# A helical minibinder against a DUF2799 domain-containing protein

A phenylalanine stood out from a largely polar, charged helix of the target, a DUF2799 domain-containing protein from Hyphomicrobiales. A 66-residue minibinder was modelled against this helix. All structures and outcomes here were computed rather than measured, with each mutation's effect inferred from the predicted interface.

Target sequence: MKGFARSVWVVSALAASAMALSTCATLNEDECKAADWYQLGQSDGGAGQPSNYVELHREACAKHGIPVNDTLWFQGWQLGIRVYCTPQNGLQVGRDGQSYKSSCPVDLAPEFLNAYQVGKRVFDARKELNEARSKLRKALDDLADAKDDDRQRLTIEAEALRTQVFGAEIRVQSAEANYDRYLADLSRGY

Starting binder: QESESEREERIAEQLREMDREQERFKKSMRKYGLEGALREAARRVKETGDPMLLRVYLTAKEAVAQ

Modelled complex:
């Protein structure tokens, strides 16, 4: 029974290692063999990947001697990217804090980017506020535990951090008001 | 002369006062919007001369000035 239990653990460890290796490439061998390049292109474009993203697929499948159909991938990509590059989606992905990969065609990019920046300002302002609040919480905890030598310094630090939090709260409220106005205008214009 | 303990308590009370005024400003902003809240805070600064109120007002004004 001892050898059986050891064999089970070894198999489990190998399976975990194989899974970790597959997360480094865009496609594994079976995915390369079964790929629908048009559908993959459409999915990649719909996710906002740039037109050169297919190079990563080429690298992944070259390890297995499997060619990528760049023509089909790009045809699918053109459909997908035009769905991604709408002002409505720009607003949403900006608010979610997704990085923009400079992927939008020149005819769609201005309207997408305007919306994206409105959303991104909300995300960035909220992130700034959360970071400022975390620093203030730590400063107040440090103050509560402080020795006499440190109390005045930590009180001054906490005062500065309260001011920082307040400014960040105002920026969040301002960004959210602008977002709501933009969304309302976008809904009427469409 | 103010002891270290008395100075610490004075600073701690100033922190609490600043928090109360910041909360008042945020409540005013929800009720009147940013411009309304700034007008009300400016009025209170003018009437009271309170340096804490001035700091709260200037911080809010500068937060959205870019």
């Amino acid at each position: 029974m001892k050898g059986f239990a050891r064999s089970v653990w070894v198999v489990s460890a190998l399976a975990a290692s194989a899974m970790a290796l597959s997360t480094c490439a865009t496609l594994n061998e079976d995915e390369c063999k079964a790929a629908d390049w048009y559908q993959l292109g459409q999915s990649d474009g719909g996710a906002g990947q740039p037109s050169n993203y297919v190079e990563l697929h080429r690298e992944a499948c070259a390890k297995h001697g499997i060619p990528v159909n760049d023509t089909l991938w790009f045809q699918g990509w053109q459909l997908g990217i035009r769905v991604y590059c709408t002002p409505q989606n720009g607003l949403q992905v900006g608010r979610d804090g997704q990085s923009y990969k400079s992927s939008c065609p020149v005819d769609l990019a201005p309207e997408f980017l305007n919306a994206y920046q409105v959303g991104k300002r909300v995300f960035d302002a909220r992130k700034e506020l959360n970071e400022a609040r975390s620093k203030l919480r730590k400063a107040l905890d440090d103050l509560a535990d402080a020795k006499d030598d440190d109390r005045q310094r930590l009180t001054i630090e906490a005062e500065a951090l309260r001011t920082q939090v307040f400014g960040a709260e105002i920026r969040v409220q301002s960004a959210e008001a602008n977002y709501d106005r933009y969304l309302a205008d976008l809904s009427r214009g469409y | 002369q103010e002891s270290e303990s008395e100075r610490e308590e004075r600073i701690a009370e100033q922190l609490r006062e600043m928090d109360r005024e910041q909360e008042r400003f945020k409540k005013s902003m929800r009720k009147y919007g940013l411009e309304g809240a700034l007008r009300e805070a400016a009025r209170r600064v003018k009437e009271t001369g309170d340096p804490m109120l001035l700091r709260v007002y200037l911080t809010a004004k500068e937060a959205v000035a870019q």

The phenylalanine was target F166, surrounded by Q22, F25 and K26 from the binder's first helix and V56, T59 and A60 from its third. On one side, the binder covered target G167, I170 and Q173. On the other, it ran past target T163, R162 and E159 toward T155, Q152 and R151. All mutations below were in the binder, and each variant was built from and compared with the best design so far.

## Q22L + K26H

With Q22L + K26H, the modelled interface deteriorated. In the first helix, L22 kept the glutamine's contact with target F166 and added target R162. H26 still lay against target F166 and E169, but offered E169 a hydrogen bond where lysine had formed a salt bridge. That exchange may have cost something, although its effect could not be separated from the leucine's. The starting design was retained.

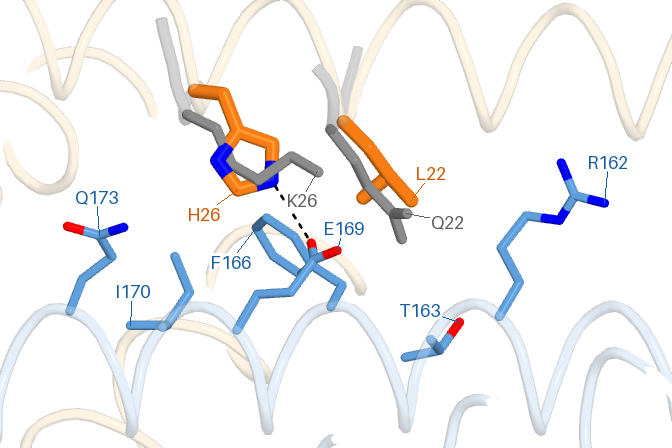
Q22L and K26H near target R162, F166 and E169, with old side chains in gray, new ones in orange and target residues in blue. Dashes in these pictures mark polar contacts in a single prediction; the description keeps to bonds found in a majority of the models.

## Q22F + M29Y + T59L

Q22F + M29Y + T59L left the modelled interface about level. F22 spread across target R162, T163 and F166. Y29 preserved methionine's contacts with target I170 and Q173 and hydrogen-bonded to the backbone of S174, while L59, in the third helix, met target T163 and F166 as threonine had. Binder E23 also came close to the like-charged target E169, possibly offsetting the added contacts. None of these mutations was kept.

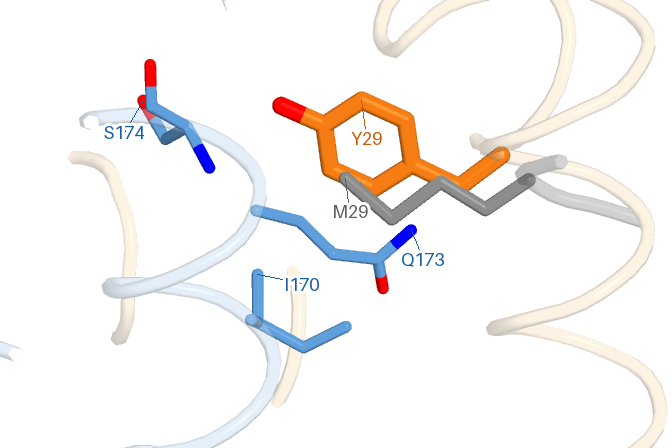
M29Y beside target I170, Q173 and S174.

## L15F + K26G

The variant L15F + K26G was expected to bind about as well as the starting design. Leucine had touched target E159, and the larger F15 reached T155 and I156 as well. Glycine gave up everything K26 had done at target F166 and E169. Elsewhere, binder Q22 hydrogen-bonded to target T163, binder L34 met target Q173, and binder D19 approached the like charge of target E159. The K26 salt bridge thus seemed dispensable here, perhaps because other contacts compensated. The starting design stayed in place.

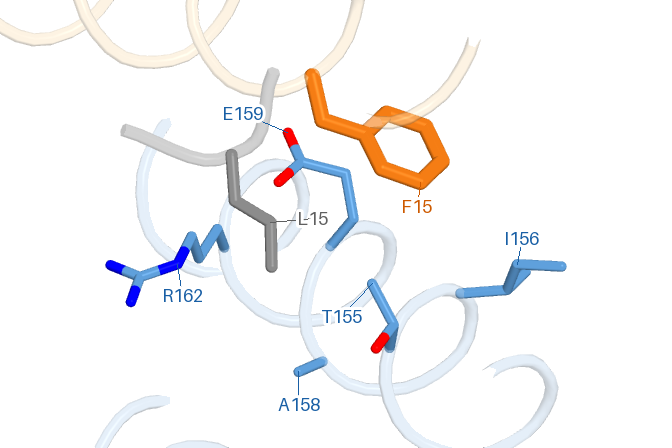
L15F among target T155, I156, A158, E159 and R162.

## F25V + A63S + V64I

F25V + A63S + V64I made no appreciable difference to the modelled interface. The smaller V25 still touched target F166 but no longer reached I170. In the third helix, S63 stayed against target G167 and I170, adding hydrogen bonds to the G167 backbone and to R171. I64 settled against target I170, which valine had only grazed, and made a backbone hydrogen bond with S174. Gains on the third helix may have balanced the loss on the first, and the variant was set aside.

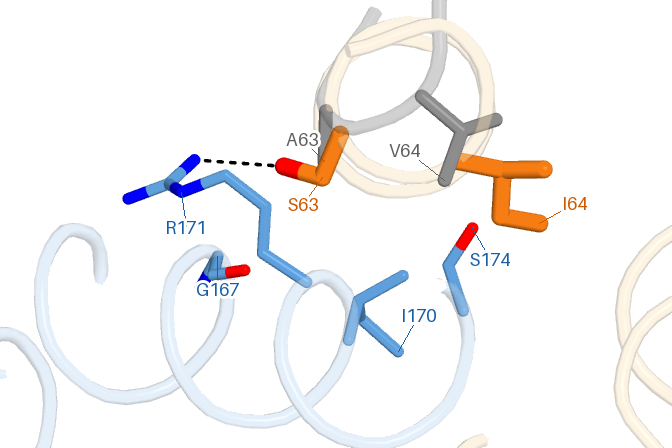
A63S and V64I facing target G167, I170, R171 and S174.

## R7Q + E8D + R55W

R7Q + E8D + R55W gave what was expected to be a weaker binder. Near the start of the first helix, Q7 lost arginine's contact with target Q152. The shorter D8 kept the salt bridge to target R151 but no longer nestled against it. In the third helix, W55 touched target T163 in place of arginine's salt bridge with E159. Any of these losses could have contributed, and the mutations were dropped.

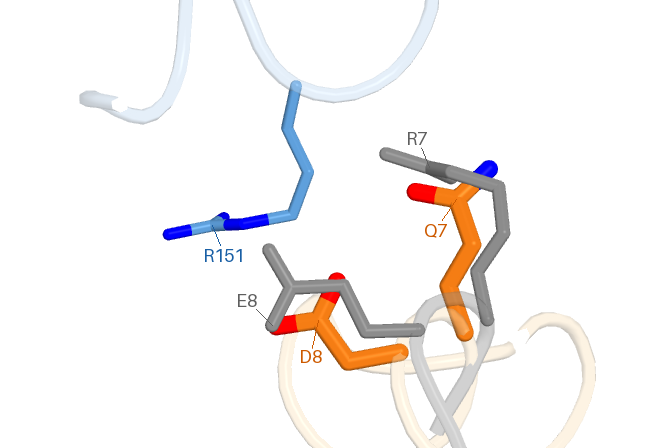
R7Q and E8D with target R151, the old binder being laid onto the new pose.

## I11T + M29K

The modelled interface deteriorated sharply with I11T + M29K. The binder could no longer be placed reliably, so its new contacts were unknown. Before the change, I11 had rested on target T155, and M29 on target I170 and Q173. Both mutations made a nonpolar contact residue polar or charged, plausibly weakening the two ends of the first helix together. The starting design remained the best design so far.

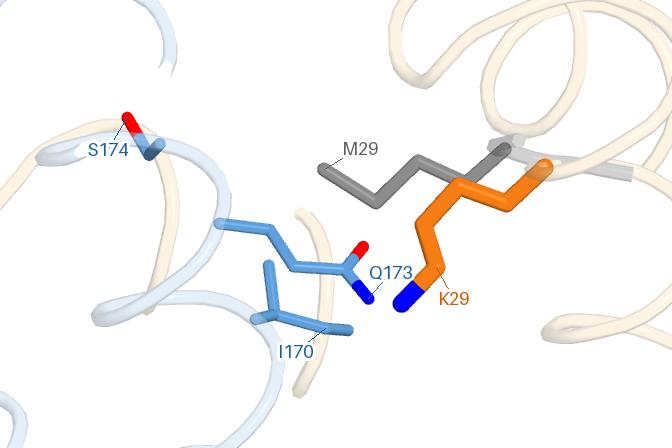
M29K shown with target I170, Q173 and S174.

## R7S + M18R + A63W

The R7S + M18R + A63W variant was expected to be a much weaker binder. S7 lost the contact with target Q152. R18, replacing a methionine that lay against target E159, formed a salt bridge with it and hydrogen bonds to its backbone and to T163. W63 added target R171 to alanine's contacts with G167 and I170. These gains did not explain the outcome. Glycine lets a neighbouring helix approach closely, so tryptophan may have been too bulky opposite G167, but it was not tested alone. The variant was discarded.

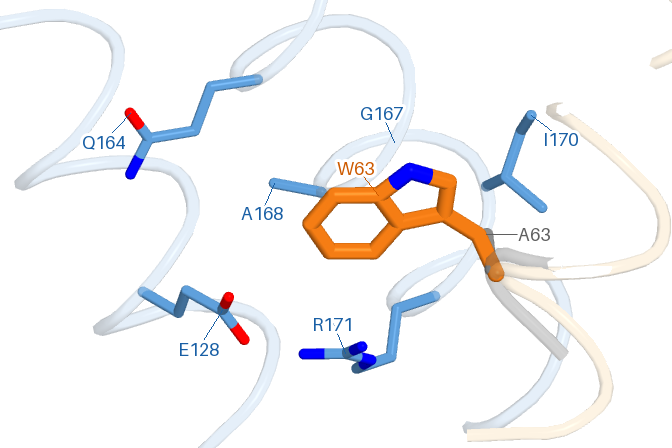
A63W with target G167, I170, R171 and their neighbours.

## D19E + V64E

After D19E + V64E, the modelled interface was essentially unchanged. The longer E19 preserved aspartate's salt bridge with target R162, suggesting that either acid could serve. E64, like valine, only skimmed target I170 and S174, which may explain why a charge was tolerated there. Binder L34 gained contact with target I170, and binder Q66 hydrogen-bonded to target R171. Neither mutation was carried forward.

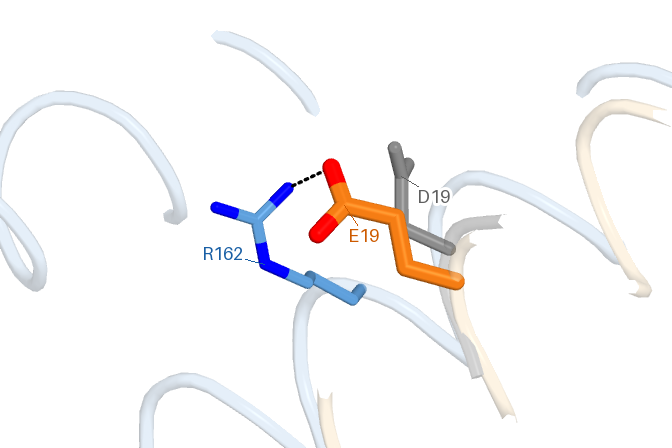
D19E opposite target R162.

## E8Y + Q22V + M29L

E8Y + Q22V + M29L made the modelled interface deteriorate severely. Y8 touched target R151 but could not form glutamate's salt bridge. V22 still met target F166, while L29 kept Q173 and lost I170. Binder K26 also stopped lying against target F166 and E169. Thinner coverage of F166 and I170 was a plausible cause, despite new contacts from binder M18 to target T163 and from binder Q66 to target R171. The starting design was kept.

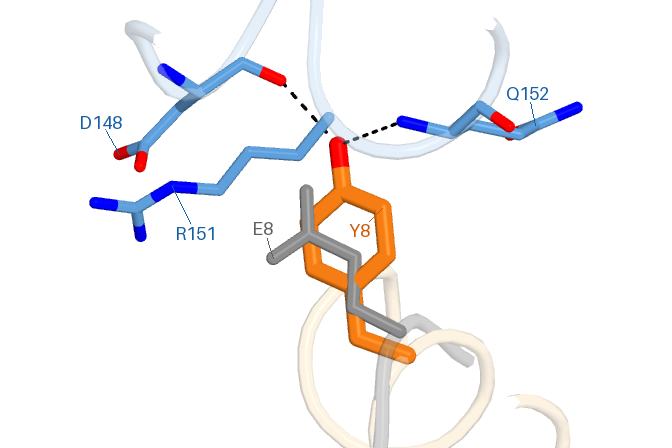
E8Y near target D148, R151 and Q152.

## L15Q + Q22W

A weaker binder was expected from L15Q + Q22W. The polar Q15 had no lasting contact with the target, whereas leucine had lain along E159, whose side chain offers nonpolar carbons beneath its charged tip. W22 covered target R162, T163 and F166, but binder K26 lost its contact with F166. Binder M29 reached target S174, and binder R55 hydrogen-bonded to target T163. Lost packing at position 15 or crowding by the tryptophan may have outweighed these additions, and neither mutation was retained.

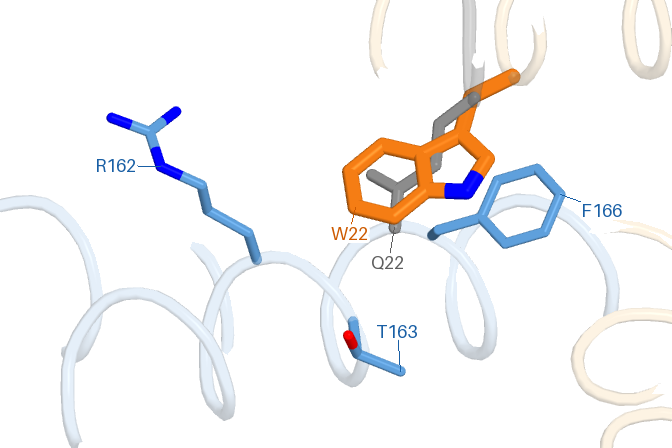
Q22W against target R162, T163 and F166.

## L15I + T59V

With L15I + T59V, the modelled interface improved. Both residues kept their predecessors' partners: I15 lay against target E159, and V59 against target T163 and F166. Valine resembles threonine in shape but has a methyl in place of the hydroxyl, which probably suited the aromatic ring. Binder E8 gained contact with target Q152, and binder I11 with target I156. Less favorably, binder D19 approached target E159, and binder K26 lay less closely against target E169. Neither mutation could be credited alone, and both were carried into the new best design so far.

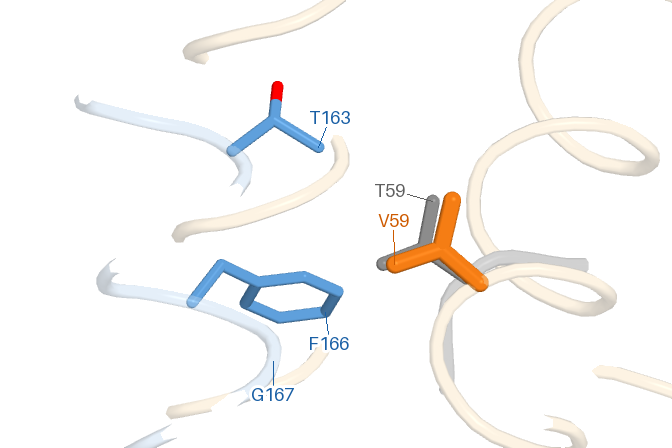
T59V beside target T163, F166 and G167.

## E8N + M18K

Adding E8N + M18K neither strengthened nor weakened the expected binding. N8 only brushed target Q152, and binder I11 lost target I156. K18 kept methionine's contact with target E159, adding a salt bridge and hydrogen bonds to the E159 backbone and to T163. Binder K26 again rested against target E169. As with arginine earlier, new polar bonds from position 18 came with no net gain, perhaps because burying a charge has its own cost. The L15I + T59V design was retained.

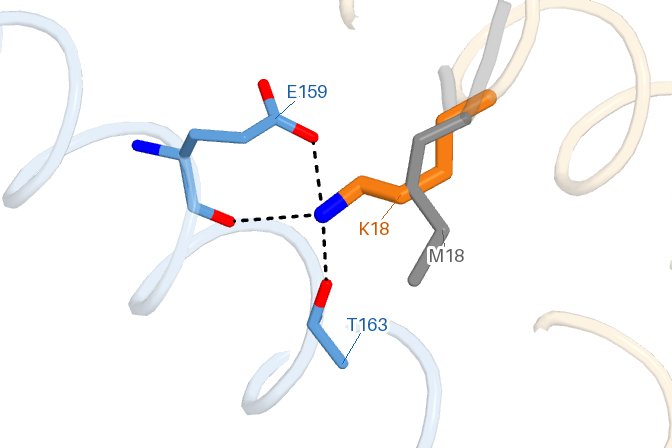
M18K facing target E159 and T163.

## Q22M + D50S + V64A

Q22M + D50S + V64A was expected to be a stronger binder. In the best design so far, Q22 had touched target F166 and hydrogen-bonded to T163. M22 gave up that bond and lay against both R162 and F166, where a flexible nonpolar chain could suit the arginine's stem and the ring. Loop residue 50 made no sustained target contact before or after, and A64 remained at the fringe of target I170 and S174. Methionine was the most direct explanation, but leucine had reached the same partners in a weaker variant, and indirect effects of the other mutations remained possible. All three were carried forward.

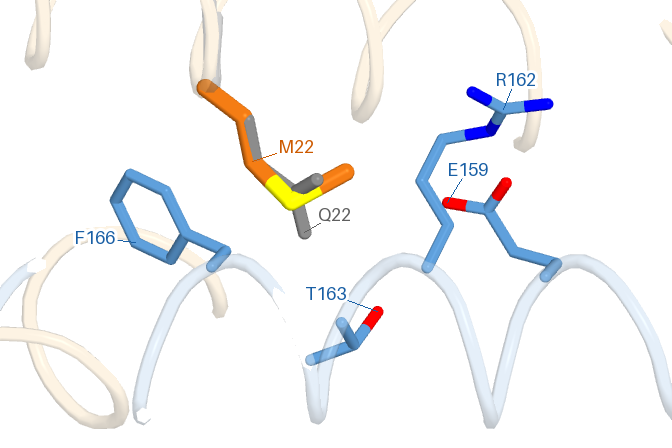
Q22M among target E159, R162, T163 and F166.

## E4L + M22K

The modelled interface held steady with E4L + M22K. Position 4 stayed clear of the target as either residue. K22 lost methionine's contact with target R162 but kept F166, leaned on and hydrogen-bonded to T163, and formed a salt bridge with E159. Lysine's long carbon chain may have stood in for methionine while its charge found a partner. With no clear gain, E4 and M22 were kept.

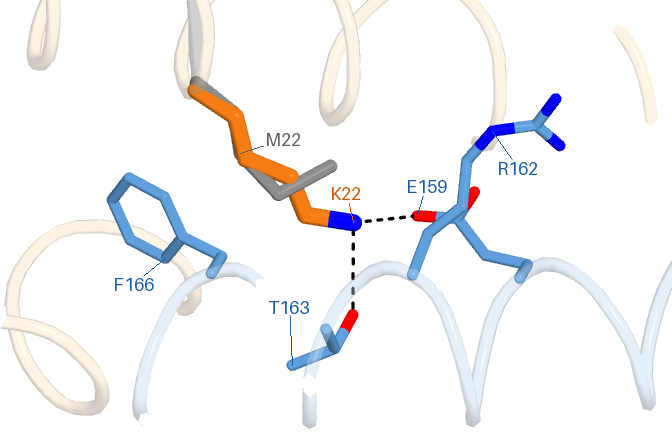
M22K with target E159, R162, T163 and F166.

## M22F + F25M + V56F

M22F + F25M + V56F was expected to be a far weaker binder. No dependable binding arrangement emerged, leaving the new contacts unknown. All three original residues had touched target F166, with M22 also meeting R162 and F25 meeting I170. Phenylalanine at 22 and a smaller residue at 25 had each been tolerated in other combinations. Suspicion therefore fell on V56F, or on the combined crowding of new rings around F166. The variant was not kept.

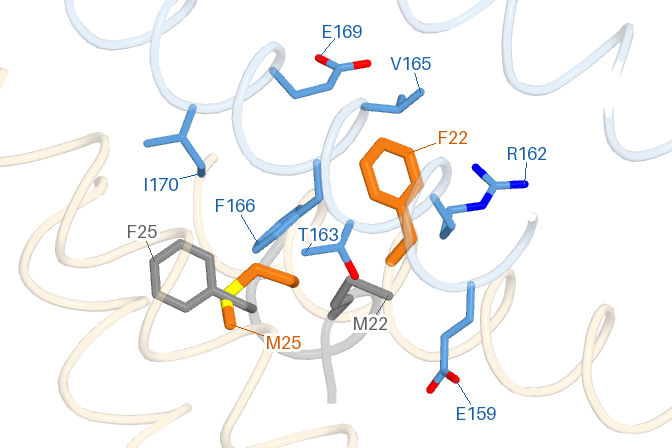
M22F and F25M shown with target R162, F166, I170 and neighbouring residues.

## The resulting design

The best design overall carried L15I + Q22M + D50S + T59V + V64A. Its interface was confidently predicted, and it was expected to be a stronger binder than the starting design.

Final binder: QESESEREERIAEQIREMDREMERFKKSMRKYGLEGALREAARRVKETGSPMLLRVYLVAKEAAAQ

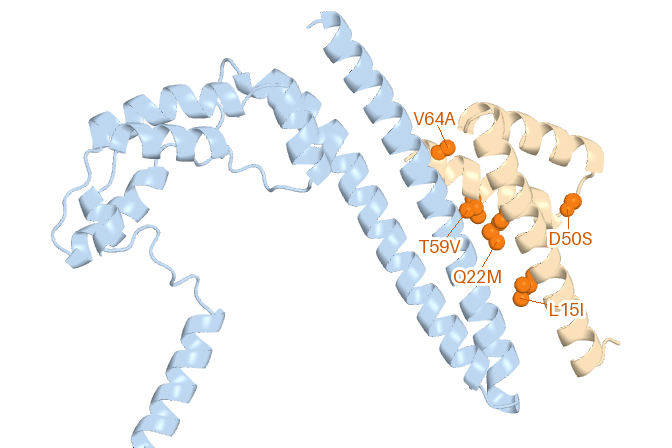
The whole final complex, with the target in pale blue, the binder in pale orange and the side chains that differ from the start as orange spheres.

## What this target wants from a binder

The predictions favored a close, largely nonpolar surround for target F166, made from binder M22, F25, V56, V59, A60 and the stem of K26. Position 22 did best with a long, flexible chain, either methionine or lysine. Binder F25, M29, L34 and A63 covered target I170. Tyrosine was tolerated at 29, and position 63, opposite target G167, fared best with small residues.

Further along, the predictions favored nonpolar side chains at binder positions 11 and 15, against target I156 and E159. Polar contacts edged the interface: binder R7 with target Q152, an acid at 19 with target R162, K26 with target E169, and Q66 with target R171. Position 64 accepted varied side chains.

Because mutations always came in groups, the warnings were tentative. The predictions argued against polar replacements at 11 and 15, lysine or leucine at 29, shortening R7, and large rings at 56 or 63. Extra hydrogen bonds and salt bridges did not reliably help, and the modelled gains came from variants with modest changes in size and a more nonpolar surface against F166.